# Side-chain replacements in a nanobody against a DUF4286 protein

The nanobody covered a mostly helical surface of a DUF4286 domain-containing protein from Marinilabiliaceae, where leucine, methionine, valine and proline side chains lay among polar neighbours. All structures and outcomes described here were computed, and none was checked by experiment.

Target sequence: MFVFNTTFVIQASKFQQWEQWLNNTYKPLTKNMIPMCDIGTYEVMTSENKDERTVSVQCKVSTPSDLETIHKQSPMVLGQMSSEFGQDVLYFSTILKSL

Starting nanobody: QVQLVETGGGLVQPGGSLRLSCTASGFTFDPGYMRWVRQAPGKGLEWLSGIFVQYNFPTYADSVKGRFTISRDNAKNTLYLQMNSLQPDDTAVYFCAADVIDDDSDFLQPDIKEYWGQGTQVTVSS

Predicted starting complex, target first:
């Protein structure tokens, strides 16, 4: 099992707009790319910063080919997000393999 | 040598409609993402709408949702923006842009080449 994880750091004032983007663009588009993917969304629990919220979005796929497809398309998808949100949403991605 | 050329701008009355076209020319052009962006006088660039071409998946900024429609004719390599219910604050230069995946990219960070048109003026005035 492979996971394409993207961690987003979102200004609290933009969170609802970003969540709409997540549900209306990112998830449907990712399902179009990999119909059998399993997408989990998790808020990172932090103790101190009320101005930002941090969310891990994990796309779980079963093959290296599906992982490569998501990874190659990620710059365009996340680039579109950055066009909409600018510096109000920051992100980084990591690729994970199950042990 | 990909070139994007916007056409269809002009003067229109408030409440009117225009359709912008963006035609790609040059050799093989296979964009992954295409978009419309505008720049009003004295302001920065504003993203309006984009389409993920392979998946025929359009997206819209909230400011134009319901009034503008993005579409693409793959046979003509042409991107369209149908603009309805135009208001004076829609006055701007409208740009077409495209992102193309570099086929030689084979590592963890794929290369994207970005192309822009020259822009077309849209003026909405009574």
């Amino acid at each position: 099992m492979f996971v394409f994880n993207t961690t987003f750091v979102i200004q609290a004032s933009k969170f609802q707009q970003w969540e709409q983007w997540l549900n209306n663009t990112y998830k449907p588009l990712t399902k179009n790319m990999i119909p059998m993917c399993d997408i989990g969304t998790y808020e990172v629990m932090t103790s101190e910063n009320k101005d930002e919220r941090t969310v891990s979005v994990q796309c779980k796929v079963s093959t290296p080919s599906d992982l490569e497809t998501i990874h190659k398309q990620s710059p365009m998808v996340l680039g579109q997000m950055s066009s909409e949100f600018g510096q109000d949403v920051l992100y980084f991605s990591t690729i994970l393999k199950s042990l | 040598q990909v070139q994007l050329v916007e056409t269809g701008g002009g003067l229109v009355q408030p409440g009117g409609s225009l359709r912008l076209s963006c035609t790609a020319s040059g050799f093989t052009f296979d964009p992954g993402y295409m978009r419309w962006v505008r720049q009003a006088p004295g302001k920065g660039l504003e993203w309006l709408s984009g389409i993920f071409v392979q998946y025929n998946f359009p997206t819209y900024a909230d400011s134009v949702k319901g009034r503008f429609t993005i579409s693409r004719d793959n046979a003509k390599n042409t991107l369209y923006l149908q603009m309805n219910s135009l208001q004076p604050d829609d006055t701007a230069v409208y740009f077409c842009a495209a992102d193309v995946i570099d086929d030689d990219s084979d590592f963890l960070q794929p290369d994207i080449k970005e192309y822009w048109g020259q822009g077309t003026q849209v003026t909405v005035s009574s």

Residues are numbered sequentially along each chain, not by an antibody scheme. At the start, the binder's CDR2 lay across the target's Thr25 to Met33 stretch and reached Met76, Val77 and Gln80. CDR3 met target His71, Pro75 and Met76, while binder Tyr33 in CDR1 and Trp47 in the framework both touched target Gln80. Every replacement was made in the binder, on the best design so far, called the parent.

1. Gly32Leu in CDR1 came with Phe57Ser in CDR2. The glycine had only grazed target Met76, while the phenylalanine had rested on target Thr25, Pro28 and Leu29. The pair was predicted to be damaging and was dropped. No reliable complex emerged, so loss of the ring and crowding at position 32 both remained possible causes.

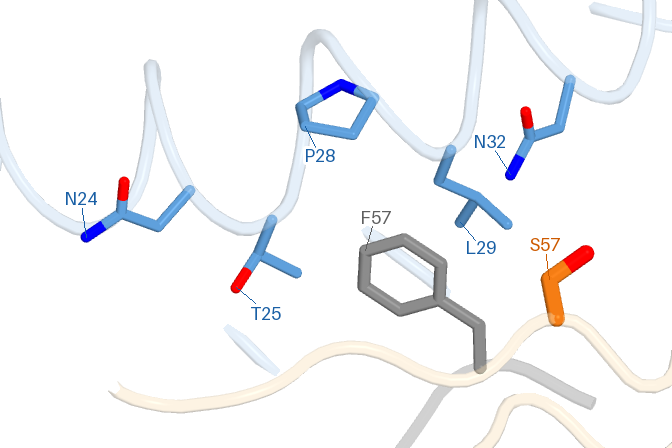
Phe57Ser near target Thr25, Pro28 and Leu29, with the old side chain in gray, the new one in orange and target residues in blue. In every panel, a dashed line is a polar contact in that particular model; the discussion ignores those that don't recur across predictions.

2. Phe107Thr and Leu108Ser altered neighbours in CDR3, where the leucine had leaned on target His71 and the phenylalanine had brushed it. This variant was expected to reduce affinity, and the starting design stayed. Its placement was uncertain, but small polar residues may have deprived the loop of useful hydrophobic bulk.

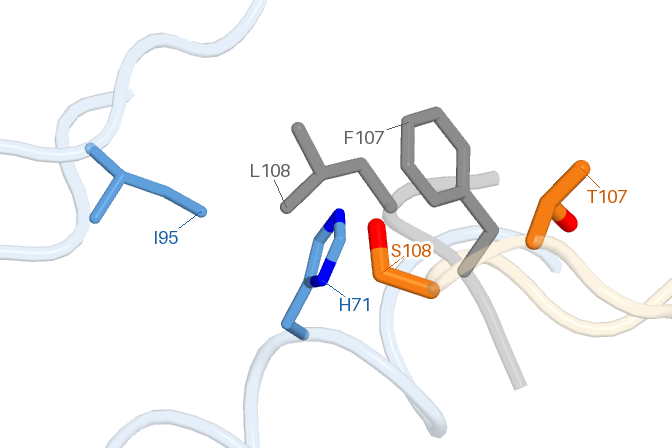
Phe107Thr and Leu108Ser, overlaid on the parent's pose beside target His71 and Ile95.

3. Asp99Met replaced a CDR3 carboxylate that had scarcely reached target Met76. It was predicted to be advantageous, and the variant became the parent. The methionine lay against target Met76 and Gln80, plausibly because a flexible nonpolar chain suited that patch. The binder also shifted: its Phe52 gained target Thr25, its Ile101 target Pro75 and its Ile112 target Gly79, while its Tyr55 lost target Asn32 and its Phe57 lost target Thr25.

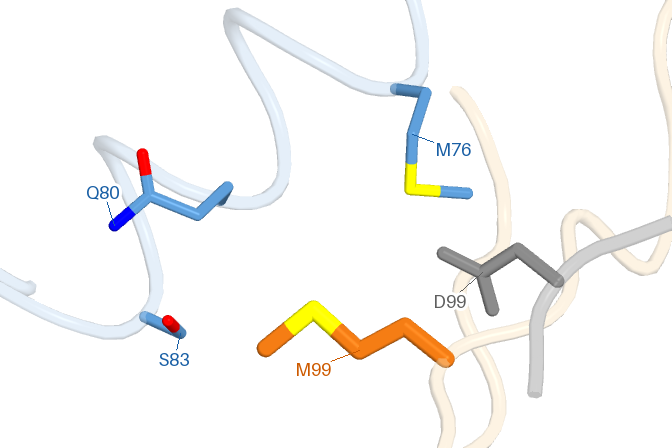
Asp99Met with target Met76, Gln80 and Ser83.

4. Met99Asp, Gln109Asn and Ile112Val were combined in CDR3. The methionine had contacted target Met76 and Gln80, the isoleucine target Gly79, and the glutamine nothing consistently. A large loss of affinity was expected, so Met99 stayed. The variant could not be placed with confidence; shortening nonpolar side chains at both 99 and 112 may have removed too much packing.

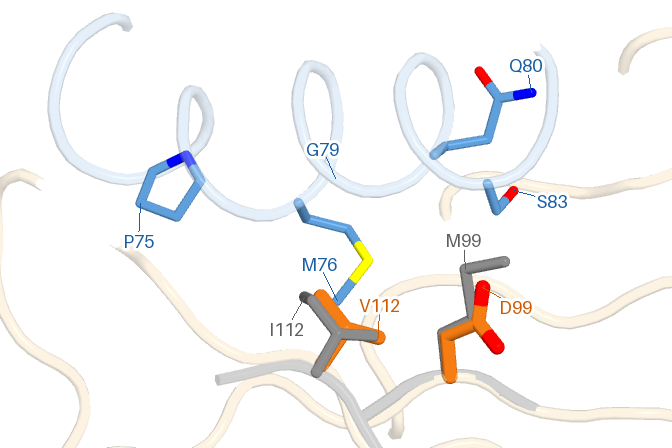
Met99Asp and Ile112Val, overlaid on the parent's pose near target Met76, Gly79 and Gln80.

5. Phe57Trp and Phe107Tyr enlarged two rings. In this parent, the first had covered target Pro28, Leu29 and Asn32, and the second had no lasting partner. The combination was predicted to be damaging and was set aside. No dependable structure showed why, though the larger indole may have fitted poorly against the helix.

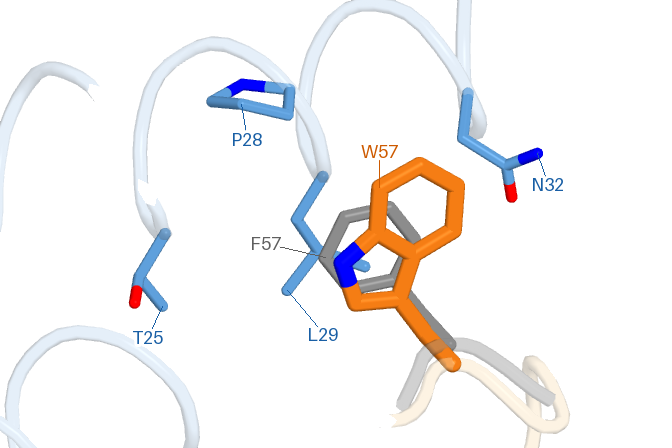
Phe57Trp with target Thr25, Pro28, Leu29 and Asn32.

6. Met99Asp was paired with Pro110Ile in CDR3. The methionine had lain on target Met76 and Gln80, and the proline on target Pro75. This variant was expected to enhance affinity greatly and became the parent. In a shifted pose, Ile110 spanned target His71, Lys72 and Pro75, Asp99 touched target Met76, and binder Trp47 gained target Gln80, Ser83 and Glu84. The contacts that binder Phe52, Ile101 and Ile112 had acquired in variant 3 disappeared. Since only Pro110Ile now distinguished the design from the start, it accounted for the net gain, probably by covering more of the helix or freeing the loop's backbone.

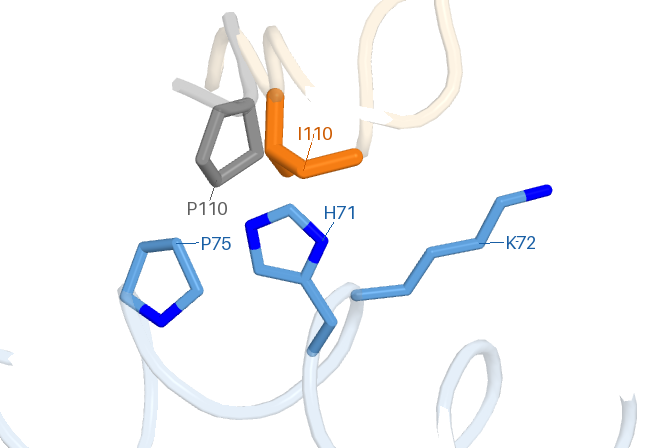
Pro110Ile beside target His71, Lys72 and Pro75, with the old binder overlaid on the new pose.

7. Phe52Val and Thr59Ser in CDR2 accompanied Phe107Asn. Phe52 had sat among target Leu29, Met76, Val77 and Gln80, and Thr59 against target Gln80. Phe107 by now lay on target Leu67, Glu68 and His71, with a backbone hydrogen bond to that histidine. The set was predicted to be severely damaging and was discarded. No trustworthy pose resulted, and removing the aromatic rings seemed the likeliest cause.

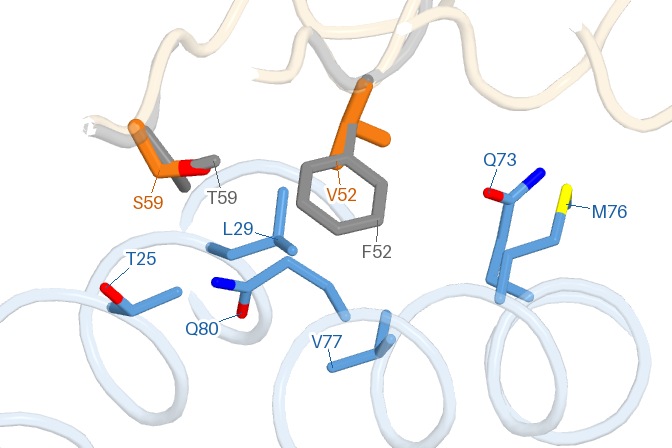
Phe52Val and Thr59Ser, overlaid on the parent's pose near target Leu29, Met76, Val77 and Gln80.

8. Tyr55Trp and Phe57Ile changed CDR2. The tyrosine had contacted target Leu29, Asn32, Met33 and Gln73, with a backbone hydrogen bond to Asn32, and the phenylalanine had covered target Thr25, Pro28 and Leu29. Affinity was expected to fall sharply, and the parent was kept. Trp55 retained the same packing partners, but Ile57 missed target Thr25. Binder Asp99 lost target Met76, and binder Ile101 traded target Lys72 for Gln73, suggesting that altered shapes in CDR2 also disturbed CDR3.

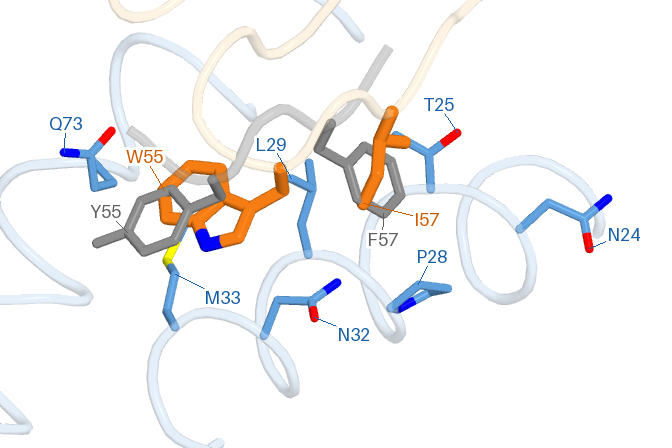
Tyr55Trp and Phe57Ile with target Thr25, Pro28, Leu29, Asn32, Met33 and Gln73.

9. Ile112Val trimmed one carbon from a CDR3 side chain that had touched target Pro75 and Met76. The replacement was expected to reduce affinity and was not retained. Valine kept target Pro75 but not Met76, and binder Tyr55 lost its hydrogen bond to target Asn32. The shorter chain may have subtly changed how the binder sat.

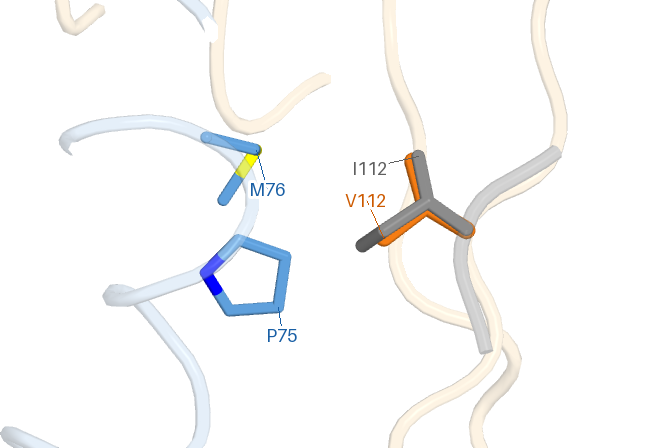
Ile112Val with target Pro75 and Met76.

10. Tyr55Arg replaced the ring lying among target Leu29, Asn32, Met33 and Gln73. On its own it was predicted to be highly damaging, so tyrosine stayed. The model gave no settled complex. A flexible, charged chain was probably a poor substitute for a flat ring beside leucine and methionine.

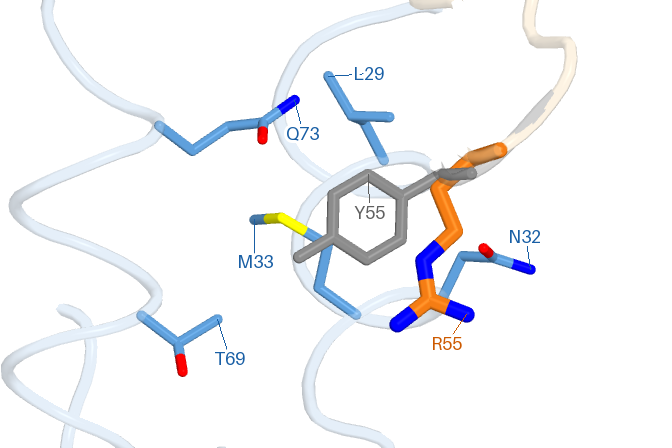
Tyr55Arg with target Leu29, Asn32, Met33 and Gln73.

11. Tyr55Phe, Ile101Tyr and Ile112Leu were made together. Tyr55 had occupied the patch around target Met33, while in CDR3 Ile101 had met target Lys72 and Met76, and Ile112 target Pro75 and Met76. The variant was expected to reduce affinity markedly and was dropped. Without a reliable pose, the missing hydroxyl, the bulk at 101 and the altered branching at 112 could not be told apart as causes.

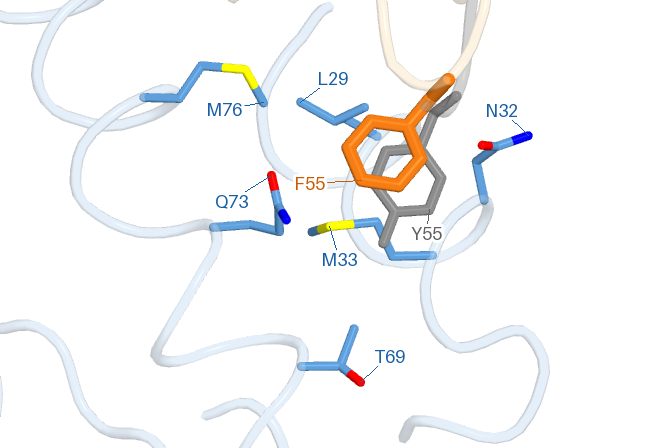
Tyr55Phe with target Leu29, Asn32, Met33 and Gln73.

12. Gly32Met, Tyr55Ser and Ile112Tyr involved all three loops. The glycine had skimmed target Met76, the tyrosine had lain between target Leu29, Asn32, Met33 and Gln73, and the isoleucine had touched target Pro75 and Met76. The prediction was strongly damaging, and the parent stood. Met32 reached target Gln73 and Met76, and Tyr112 kept its predecessor's partners while hydrogen bonding to the backbone of target Lys72. However, Ser55 held only target Asn32, binder Phe52 lost target Gln80, and binder Ile110 lost target Pro75. The additions apparently could not repay the lost packing.

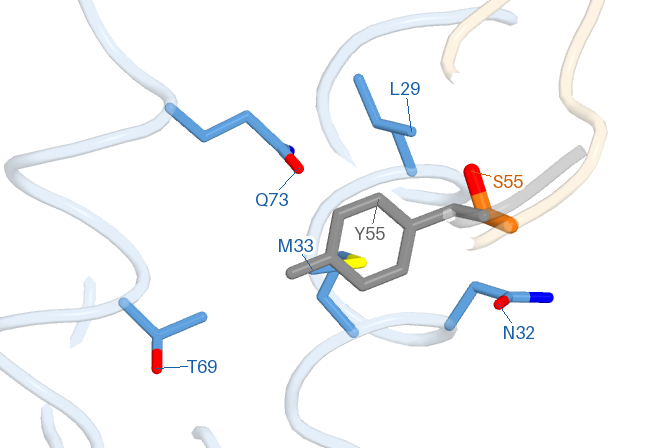
Tyr55Ser with target Leu29, Asn32, Met33 and Gln73.

13. Ile101Asp put a carboxylate where isoleucine had rested on target Lys72 and Met76. A steep drop in affinity was predicted, and isoleucine was retained. No convincing arrangement was found. Although the lysine offered an opposite charge, the site probably favored nonpolar contact with the methionine and the lysine's hydrocarbon stem.

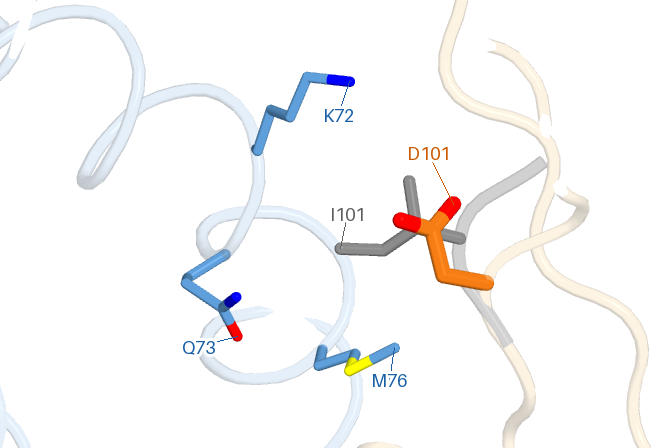
Ile101Asp with target Lys72, Gln73 and Met76.

14. Phe52Met and Phe57Thr exchanged two CDR2 rings for other shapes. The first had bridged target Leu29 to Met76, Val77 and Gln80, and the second had covered target Thr25, Pro28 and Leu29. Together they were predicted to be very damaging, and neither was kept. The binding geometry was unresolved, but flexible methionine and small threonine presumably lacked the broad, rigid faces of the rings.

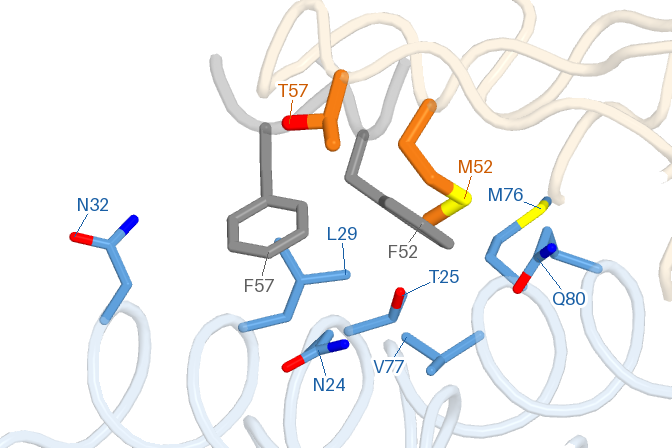
Phe52Met and Phe57Thr with target Thr25, Leu29, Met76, Val77 and Gln80.

15. Ile110His placed an imidazole at the position spanning target His71, Lys72 and Pro75. It was expected to reduce affinity substantially, leaving the parent unchanged. The variant had no well-defined pose. A flat, polar ring may have matched this surface less well than a branched aliphatic chain.

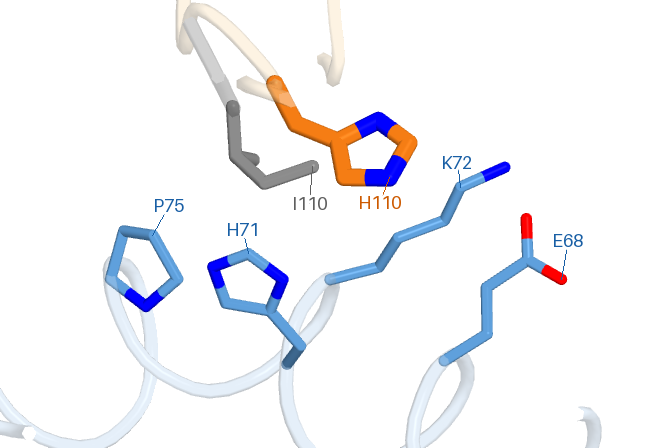
Ile110His, overlaid on the parent's pose near target Glu68, His71, Lys72 and Pro75.

16. Tyr55Thr, Phe57Leu and Ile101Gly each introduced a smaller residue. The rings had shared target Leu29 and covered its neighbours, and the isoleucine had touched target Lys72 and Met76. Predicted to be severely damaging, the variant was discarded. Its contacts could not be assigned, and the likely cost was nonpolar surface lost from both CDR2 and CDR3.

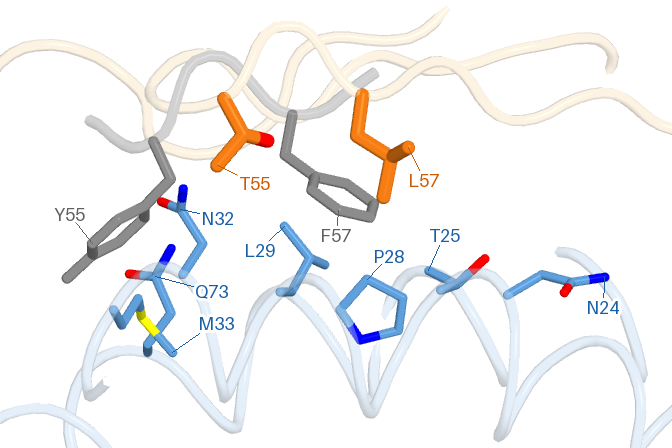
Tyr55Thr and Phe57Leu with target Thr25, Pro28, Leu29, Asn32 and Met33.

17. Ile110Gly removed the side chain lying on target His71, Lys72 and Pro75. Much weaker binding was expected, and isoleucine again stayed. No credible complex was obtained. Glycine offered nothing to pack against the helix and may also have loosened the loop, so freedom from proline alone seemed unlikely to explain variant 6.

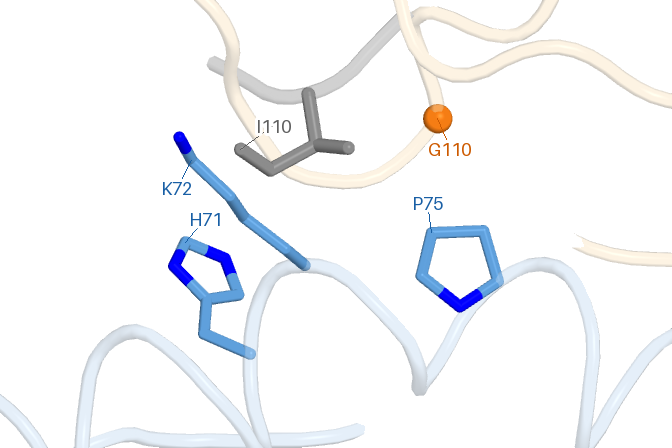
Ile110Gly, overlaid on the parent's pose near target His71, Lys72 and Pro75.

18. Asp30Ser in CDR1, Gln54Lys in CDR2 and Leu108Trp in CDR3 lay at the periphery. The aspartate had no steady partner, the glutamine had grazed target Gln73, and the leucine had brushed target His71 and Ile95. The set was predicted to be advantageous, and all three were carried forward. Ser30 and Lys54 made no persistent contact, Trp108 only skimmed target Ile95, and binder Ile112 eased away from target Met76. These contacts did not explain the gain, and no single replacement could be credited.

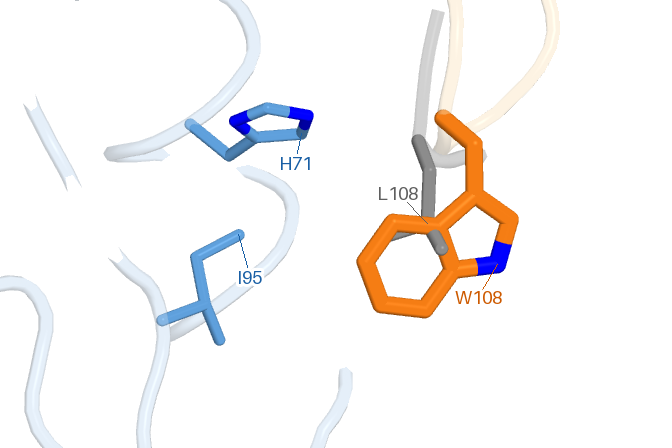
Leu108Trp with target His71 and Ile95.

19. Phe57Tyr, Thr59Val and Ile112Thr were made on the new parent. The phenylalanine had covered target Thr25, Pro28 and Leu29, the threonine had met target Gln80, and the isoleucine had lightly touched target Pro75 and Met76. The variant was expected to reduce affinity greatly and was not adopted. Tyr57 kept the ring's contacts and hydrogen bonded to the backbone of target Asn24, and Val59 added target Thr25. Thr112 only grazed target Pro75, and binder Ile101 lost target Lys72. That loss, or the cost of partly burying new hydroxyls, may have mattered, but the contacts did not clearly account for so large a decline.

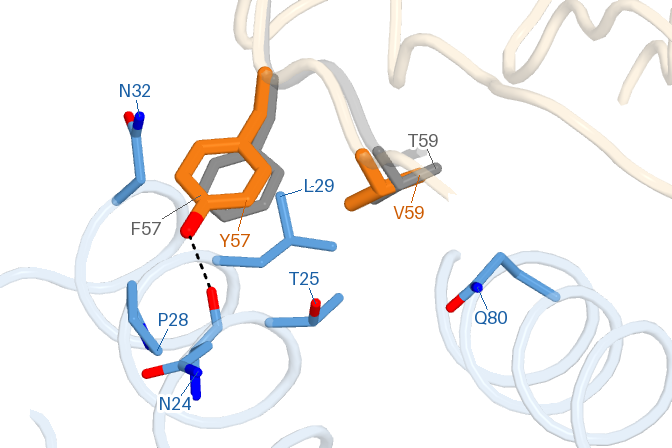
Phe57Tyr and Thr59Val with target Asn24, Thr25, Pro28, Leu29 and Gln80.

The best design was variant 18, which differed from the start by Asp30Ser, Gln54Lys, Leu108Trp and Pro110Ile. Its interface was modelled with confidence, and it was predicted to bind far better than the starting nanobody.

Final nanobody: QVQLVETGGGLVQPGGSLRLSCTASGFTFSPGYMRWVRQAPGKGLEWLSGIFVKYNFPTYADSVKGRFTISRDNAKNTLYLQMNSLQPDDTAVYFCAADVIDDDSDFWQIDIKEYWGQGTQVTVSS

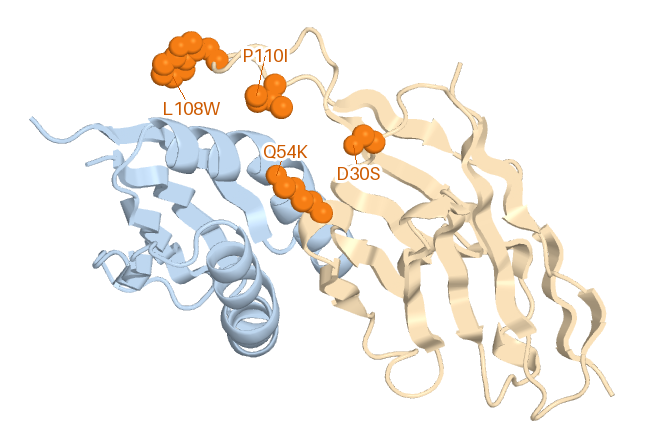
The whole final complex, with the target in pale blue, the binder in pale orange and side chains that differ from the start as orange spheres.

Against this target, the predictions favored an aromatic CDR2. Binder Phe52 bridged target Leu29 and the Met76 to Gln80 stretch, Tyr55 lay among target Leu29, Asn32, Met33 and Gln73, and Phe57 covered target Thr25, Pro28 and Leu29. Every variant altering these rings fared worse, even with another aromatic residue, although only position 55 was tested alone. Binder Tyr33, Trp47 and Thr59 completed the contact around target Gln80; the first two were never varied.

In CDR3, the predictions favored branched aliphatic side chains, with Ile110 on target His71, Lys72 and Pro75, Ile101 on target Lys72 and Met76, and isoleucine over valine at the more marginal position 112. Binder Phe107 extended the interface to target Leu67, Glu68, His71 and Ile95. Methionine at binder position 99 helped the starting design but was never tried with Ile110, and Ser30, Lys54 and Trp108 were supported only as a group.

The predictions argued against arginine at binder position 55, aspartate at 101, histidine or glycine at 110, and shrinking several packing residues at once. New hydrogen bonds did not rescue the variants that gained them. The preferred binder met these helices with closely fitting aromatic and nonpolar side chains.